A glutamate juts from a helix of our target, an acidic side chain in a patch otherwise rich in leucine and methionine. The target is the RNA polymerase subunit sigma-70 of Sellimonas intestinalis, or possibly one domain of it, and the binder is a nanobody. Every structure and binding effect here is computed rather than measured.

Target sequence: MDKKILEDYIDACEFIKETEAEIKKLEMKKRFVQDKVRGSNPDWPYEERSFSLGGSVETAADAFTLAREKRILEEQRKVASDLKLGVEEWMKEIPFRMQRIIRYKFFNRLSWEEVAMLMGQKCTAGSVRMEYQRFMEEN

Starting nanobody: QVQLVETGGGLVQPGGSLRLSCTASGFTISDDSMTWYRQAPGKQRELVAVIPPGDGNTNYTDSVRGRFTISRDNTKNMVYLQMNSLKPEDTAVYYCNVPAYDSWGQGTQVTVSS

In silico complex, binder last:
């Protein structure tokens, strides 16, 4: 095990975020389906819906894409979970201080300011990040 | 759906105490670090306290150290901020946050005034 397992885990987590963003984008598109029945209700509030029947076809295609993206997300989460186990095995070989920094930053997803707060009074966001970067460069 | 709801804010005299609560839903807090932030009028939001998962040590920004205590109850899925010896400069909206989900509550107002 070497530091590459941590880099792979970090990348896997970024892929998950990208897929989650795509799912959110697709879910927002579903909200624009036009309702054609309001013409029979004269009291219906006017809210202009500007897209055509073609927009409905795009929404249906987006629904199939949404389902596939959700399956991809589940597979990505499984891969990330497996990588995390490898990271935990690799961390047994590194100093305890660095283990704490890595767990706070990448498992709990804390900001460097939050990690610095947990690491002690003499740490700043910049100093803890630099300590991690130097460790990763040397190992 | 990850949601955080803060309660327990209010008006209190200097030297008084308040206990803020944060109710989490849509996830189980036991494996997550939880934070409290605050934002005073005209100021940037600042980190107040952090509680790591498990038996890890809590910590605080210097201005509240010794006066505030962050804690959690994993069985109720709640995080707390006990605020003692309150000062006018503690006046702010207090926010609970779970960094892993980048999720925030809507905040609870704490006002310390005579």
């Amino acid at each position: 095990m070497d530091k590459k397992i941590l880099e792979d885990y970090i990348d896997a987590c970024e892929f998950i975020k990208e897929t989650e963003a795509e799912i959110k984008k697709l879910e927002m598109k579903k909200r624009f389906v036009q309702d054609k029945v309001r013409g029979s209700n004269p009291d219906w509030p006017y809210e202009e819906r500007s897209f055509s029947l073609g927009g409905s076809v795009e929404t249906a295609a987006d629904a199939f894409t949404l389902a596939r993206e959700k399956r991809i997300l589940e597979e990505q989460r499984k891969v990330a979970s497996d990588l995390k186990l490898g990271v935990e095995e690799w961390m047994k070989e590194i100093p305890f201080r660095m283990q704490r920094i890595i767990r706070y930053k990448f498992f709990n997803r804390l900001s460097w300011e939050e990690v610095a707060m947990l690491m002690g009074q003499k740490c700043t966001a910049g100093s803890v990040r630099m300590e991690y970067q130097r460790f990763m460069e040397e190992n | 759906q990850v949601q955080l709801v803060e309660t327990g804010g209010g008006l209190v005299q200097p030297g008084g105490s308040l206990r803020l609560s944060c109710t989490a839903s849509g996830f189980t807090i036991s494996d997550d670090s939880m934070t409290w932030y605050r934002q005073a009028p005209g100021k940037q939001r600042e980190l107040v306290a952090v509680i790591p998962p498990g038996d890890g040590n809590t910590n605080y920004t210097d201005s509240v150290r010794g006066r505030f205590t962050i804690s959690r109850d994993n069985t109720k899925n709640m995080v707390y901020l006990q605020m003692n010896s309150l000062k006018p400069e503690d006046t702010a909206v207090y926010y609970c946050n779970v960094p892993a989900y980048d999720s925030w509550g809507q905040g609870t107002q704490v006002t310390v005034s005579s």

Numbering runs sequentially along each chain, without an antibody scheme. That glutamate is the target's E114. Target residues Y104, E113, M117 and L118 also lie in helices, with N108 at a helix end just before the loop residues R109 and L110. Each round mutates the nanobody's current lead.

## Round 1: CDR3

Should we count P99->N as a downgrade from the starting design? Yes, a predicted downgrade, so the proline stays. Its ring rests against target L110, and asparagine trades that contact for a hydrogen bond to target E114. The bond may not compensate for a ring that both supplies a nonpolar surface and stiffens the loop.

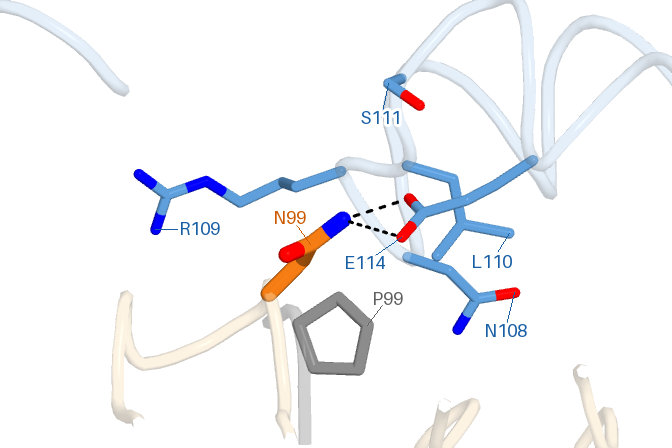
P99->N near target L110 and E114, with the old side chain gray, the new one orange and target residues blue. Only one of the repeated predictions is pictured each time, with dashes for its possible hydrogen bonds; the description keeps to bonds found in a majority of the models.

## Round 2: CDR1 and CDR3

Does D32->N/A100->R improve affinity? Yes, predicted affinity improves, and both mutations enter the current lead. Position 32 only grazes target N108, before and after. Alanine 100 touches target R109 and bonds to it through the backbone, whereas arginine lies against target N108, with a hydrogen bond between their backbones. Binder D31 loses its own bond to N108. We cannot credit either mutation alone.

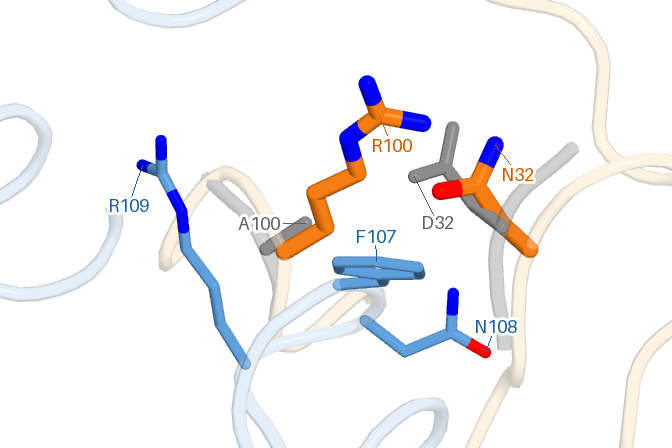
D32->N/A100->R beside target F107, N108 and R109.

## Round 3: CDR2 and CDR3

Would swapping in N59->L/P99->G give us a better binder? No, a large predicted setback. Binder N59 normally hydrogen-bonds to the backbone of target M117, while P99 meets target L110. Leucine's side chain cannot make that bond, and glycine has no ring. The variant cannot be placed reliably, and either change could be responsible.

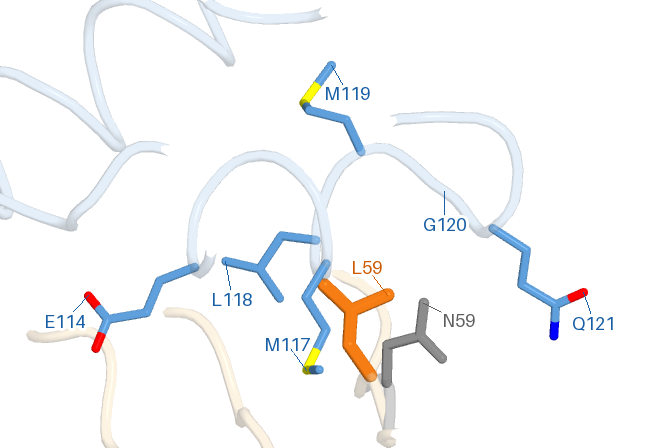
N59->L laid onto the earlier pose, near target M117 and L118.

## Round 4: CDR2

Does the P52->A variant hold the target more tightly? Seemingly yes, in the model, and it becomes the current lead. Alanine touches target Y104 and L118 just as proline does, so the contacts do not explain the gain. Perhaps a smaller, less constrained residue settles more easily against them.

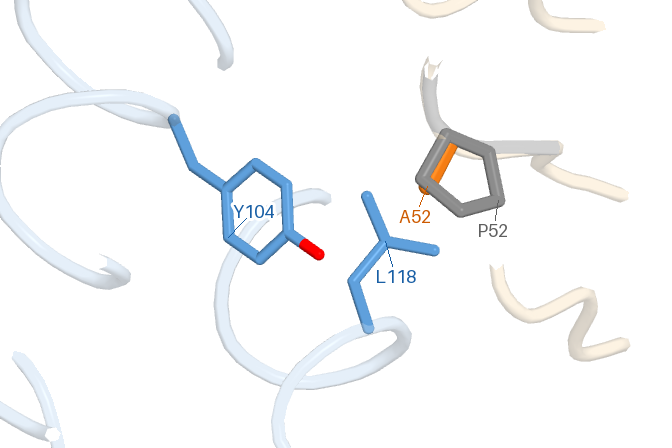
P52->A beside target Y104 and L118.

## Round 5: CDR3

Is binding lost with R100->L? No, it is predicted to be preserved, and the current lead stands. In that lead, the binder's arginine bonds to target F107, N108 and R109 but sits near the like charge of target K84. Leucine touches N108 and R109 and keeps the backbone pairing with N108, although binder S33 loses its hold on N108. The shared backbone bond may matter more than the side chain.

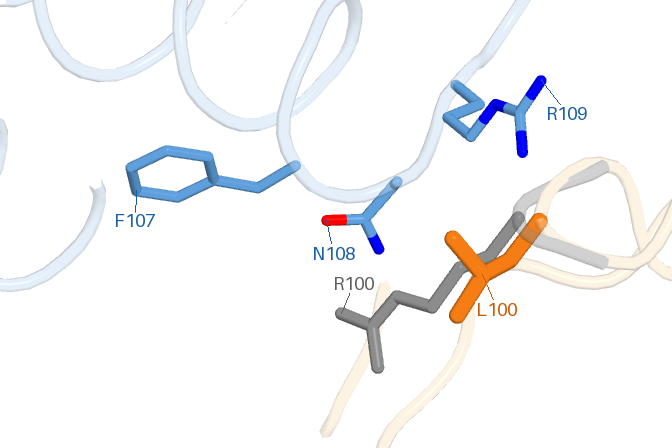
R100->L beside target F107, N108 and R109.

## Round 6: CDR2

Which way does affinity move with P53->Q/N59->W? Sharply downward, by prediction, so neither is kept. Position 53 only skims the target with either residue. Tryptophan still touches target M117 but lacks asparagine's bond to its backbone. Binder T35, L47 and V50 also lose contact with target E114, E113 and M117 respectively. Bulk may be prying the surfaces apart, though this round cannot separate the mutations.

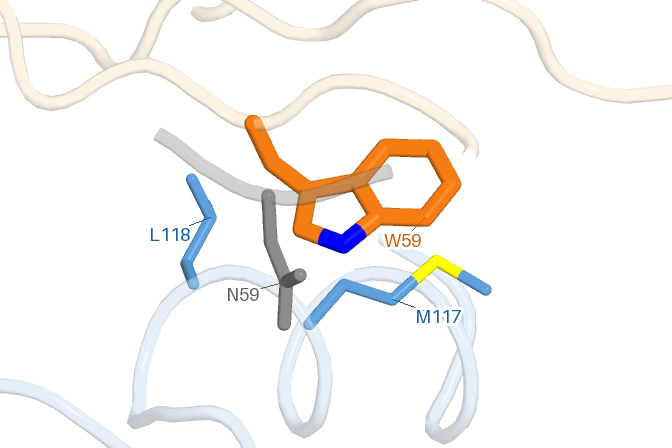
N59->W beside target M117 and L118.

## Round 7: CDR1

Is T35->K a downgrade from the current lead? Yes, a large one in the calculation. Threonine sits against target E114, so a positive charge sounds attractive, yet no dependable binding arrangement emerges. Lysine is probably too long for the space.

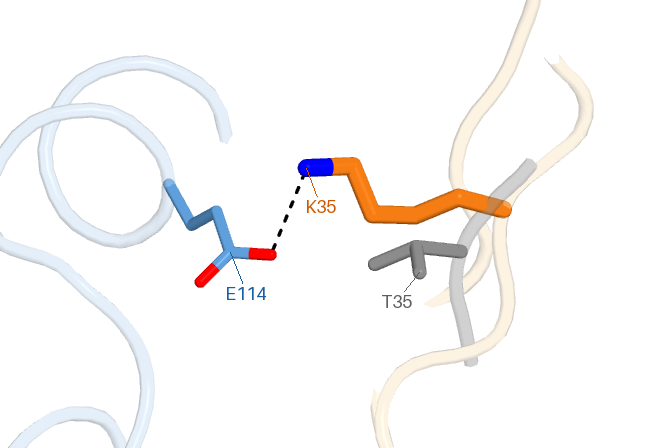
T35->K beside target E114.

## Round 8: CDR3

Can R100->K improve affinity? No, predicted affinity is steady, and arginine stays. Lysine gives up the contacts with target F107 and R109, along with the close approach to target K84, retaining only the backbone pairing with target N108. As with leucine, that pairing appears to be what counts.

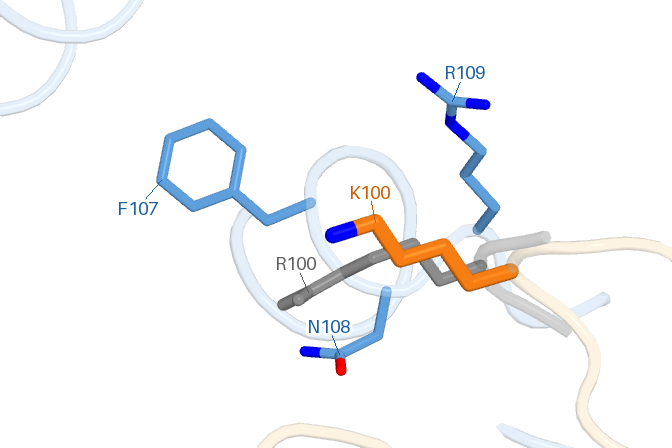
R100->K beside target F107, N108 and R109.

## Round 9: CDR1

Would we do better with S33->E? No, the model shows a major setback. Serine nestles against target N108 and L110, with a backbone hydrogen bond to N108. Glutamate abandons both for target Y104, and binder A52 loses Y104 and L118. A long, charged side chain seems a poor fit for this close approach.

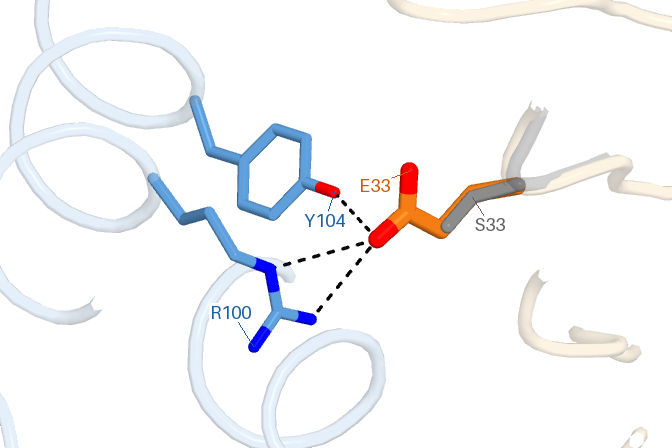
S33->E near the target's R100 and Y104, with the old binder laid onto the new pose.

## Round 10: CDR2

Does V50->F tighten the grip? Seemingly not; the modelled grip loosens greatly. Valine touches target M117 and L118, and phenylalanine also reaches target L110 and E114. But the nanobody repositions, gaining hydrogen bonds to target E113 and E114 while binder S33 leaves target N108. The ring presumably needs more room than the original fit allows, so extra contacts need not mean a better design.

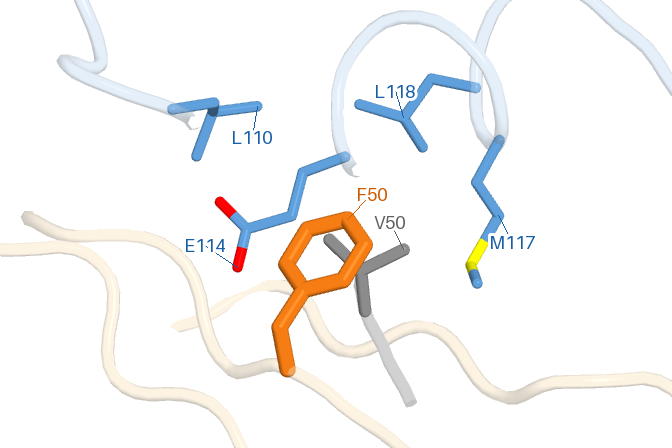
V50->F among target L110, E114, M117 and L118.

## Round 11: CDR2

Do we lose binding with N59->W alone? Yes, predicted binding declines steeply, and the model finds no convincing placement. Tryptophan is therefore damaging even without the glutamine of round 6. The likely cost is asparagine's hydrogen bond to the backbone of target M117.

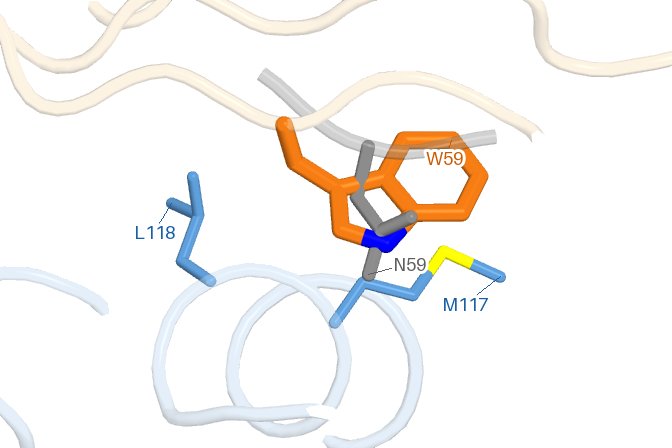
N59->W beside target M117 and L118.

## Round 12: CDR1

Where does S33->Q take affinity? Far downward, in the prediction. Serine's fit against target N108 and L110 gives way to a complex too uncertain to read. Glutamine resembles glutamate without the charge, which points toward size as their shared problem.

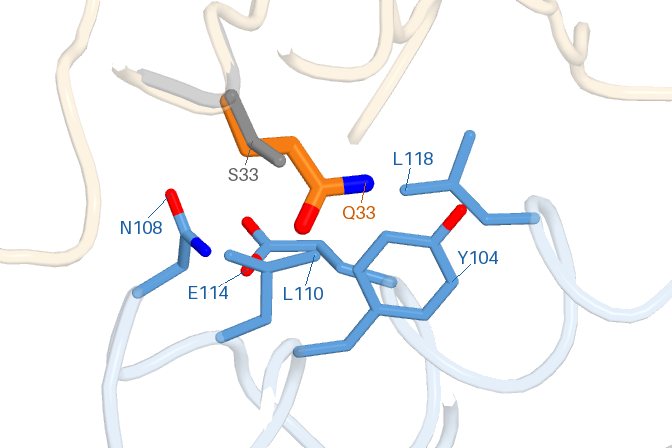
S33->Q laid onto the earlier pose, near target N108 and L110.

## Round 13: CDR2

Should N59->I be considered a downgrade? Yes, a severe predicted downgrade, with no trustworthy pose. Isoleucine is much smaller than tryptophan, so bulk alone is an unlikely explanation. Target M117 has a greasy side chain, but its backbone apparently wants asparagine's polar amide.

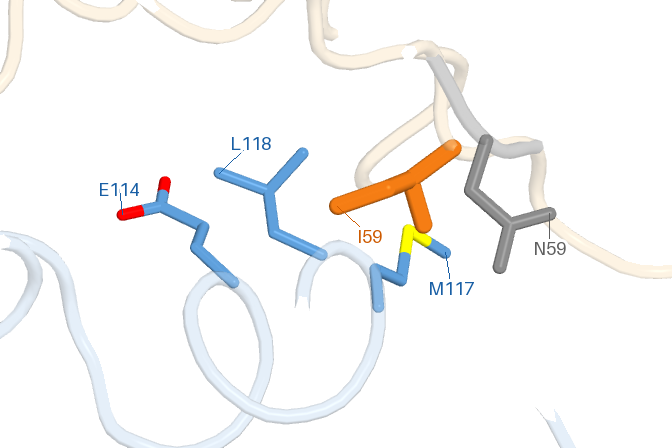
N59->I laid onto the earlier pose, near target E114, M117 and L118.

## Round 14: CDR2

Does affinity improve with I51->Y? No, computed affinity holds level, and isoleucine remains. It just brushes target L118, and tyrosine makes no lasting contact. Around target N108, binder P53 gains a contact while binder S33 and R100 each give something up, and that arginine now reaches target I10. These changes may roughly cancel.

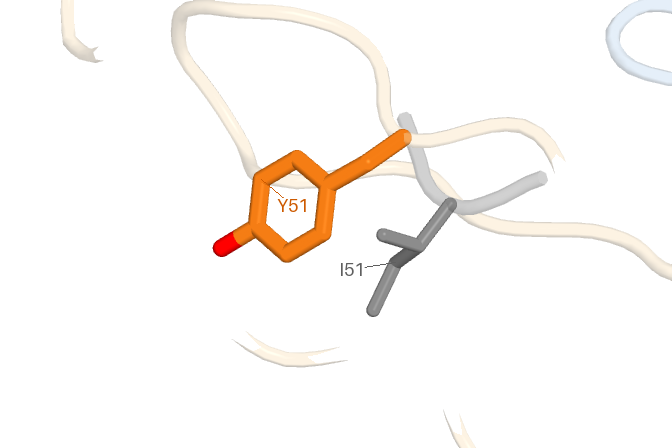
I51->Y, with no target residue close enough to draw.

## Round 15: CDR3

Would P99->A improve on the current lead? No, it is a predicted setback. Alanine still touches target L110, and binder T35 exchanges its packing against target E114 for a hydrogen bond. Merely reaching L110 seems insufficient, which strengthens the case for proline's shape and rigidity.

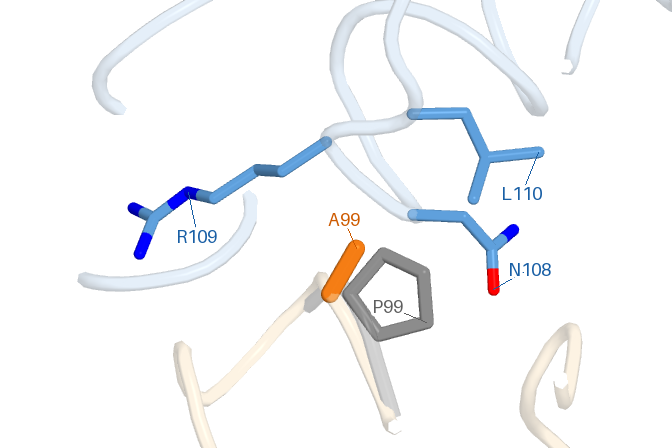
P99->A near target N108, R109 and L110, with the old binder laid onto the new pose.

## Round 16: CDR1

Does the S33->M variant cling more tightly? Seemingly not; its predicted hold is far weaker. Methionine keeps target L110, leaves N108 and stretches to E114, M117 and L118. The nanobody moves, and its T35 and L47 come away from target E114. Acidic, neutral polar and nonpolar replacements all fare badly here, and all are longer than serine.

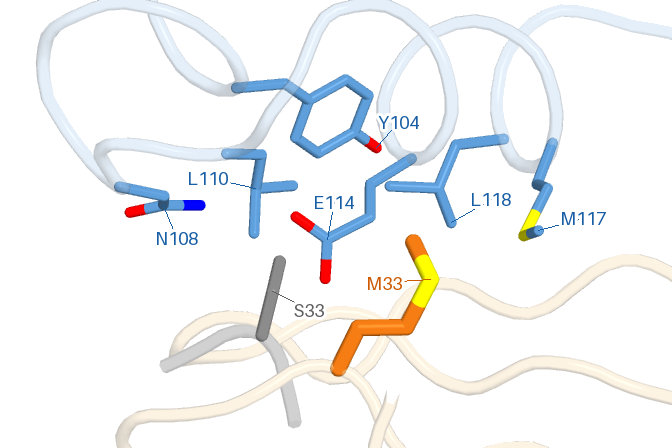
S33->M among target N108, L110, E114, M117 and L118.

## Round 17: CDR2

Does D55->G cost us binding? No, binding is predicted to gain, and this becomes the current lead. Neither residue keeps contact with the target, but binder N57 gains a hydrogen bond to target Y104, and binder S33 adds one to target N108. Glycine's flexibility, or the removal of a charge, may let the loop settle more favorably.

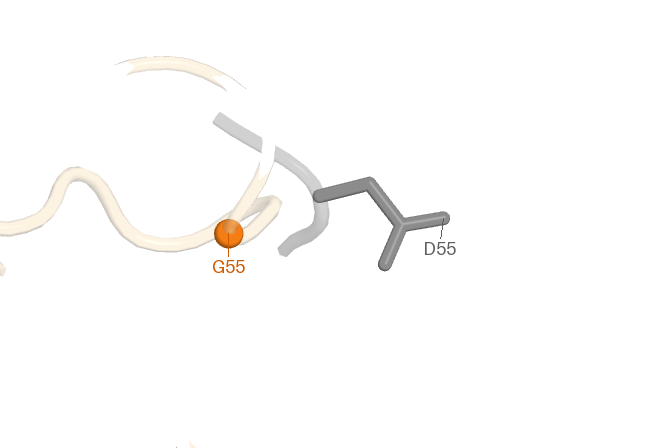
D55->G, with no target residue near enough to draw.

## Round 18: CDR3

In which direction does P99->K move affinity? Steeply downward, according to the model, so we keep proline. Lysine retains the contact with target L110 and forms a salt bridge with target E114, while binder T35 again switches from packing against E114 to bonding with it. Even paired charges apparently cannot replace the ring.

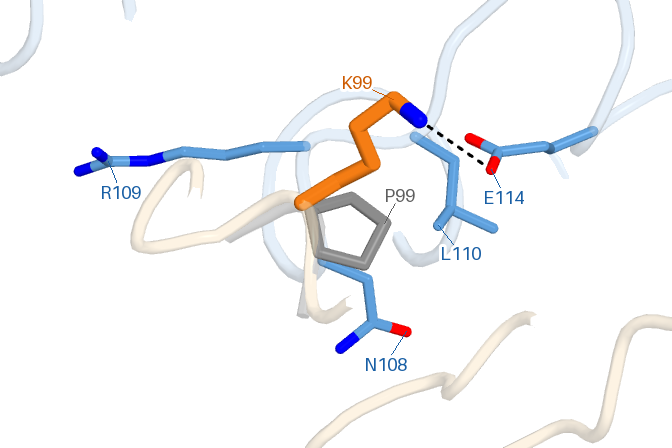
P99->K near target L110 and E114.

## What this target wants

The best design comes from round 17 and carries D32->N/P52->A/D55->G/A100->R. It is predicted to bind far better than the start, with moderate confidence in the modelled interface.

Final nanobody: QVQLVETGGGLVQPGGSLRLSCTASGFTISDNSMTWYRQAPGKQRELVAVIAPGGGNTNYTDSVRGRFTISRDNTKNMVYLQMNSLKPEDTAVYYCNVPRYDSWGQGTQVTVSS

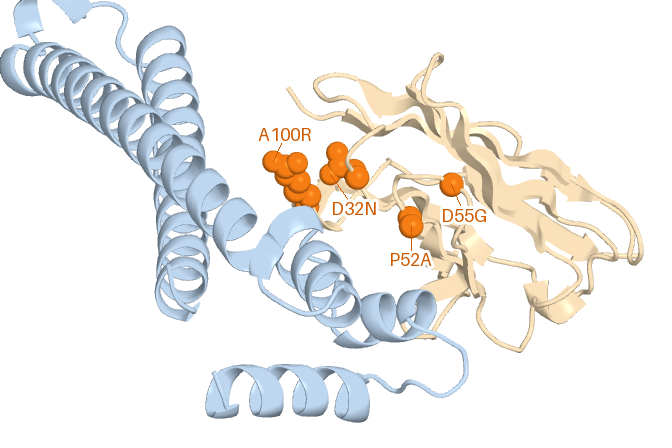
The final complex, with the target pale blue, the binder pale orange and side chains that differ from the start as orange spheres.

The predictions favor compact binder side chains at the center: serine 33 against target N108 and L110, threonine 35 against target E114, valine 50 against target M117 and L118, and alanine 52 against target Y104 and L118. They also favor proline 99 beside target L110 and asparagine 59 bonding to the backbone of target M117.

Glycine at binder position 55 seems to help indirectly, with binder N57 bonding to target Y104 and the backbone of L118. Binder position 100 accepts arginine, lysine or leucine, each pairing with the backbone of target N108. Framework residues Y37 and L47, never mutated here, complete the contact with the helix carrying target E114.

The predictions argue against larger side chains at binder positions 33, 35 and 50, hydrophobic replacements at 59, and giving up proline 99. Lysines placed near target E114 fare badly too, suggesting that the fit around this glutamate matters more than matching its charge.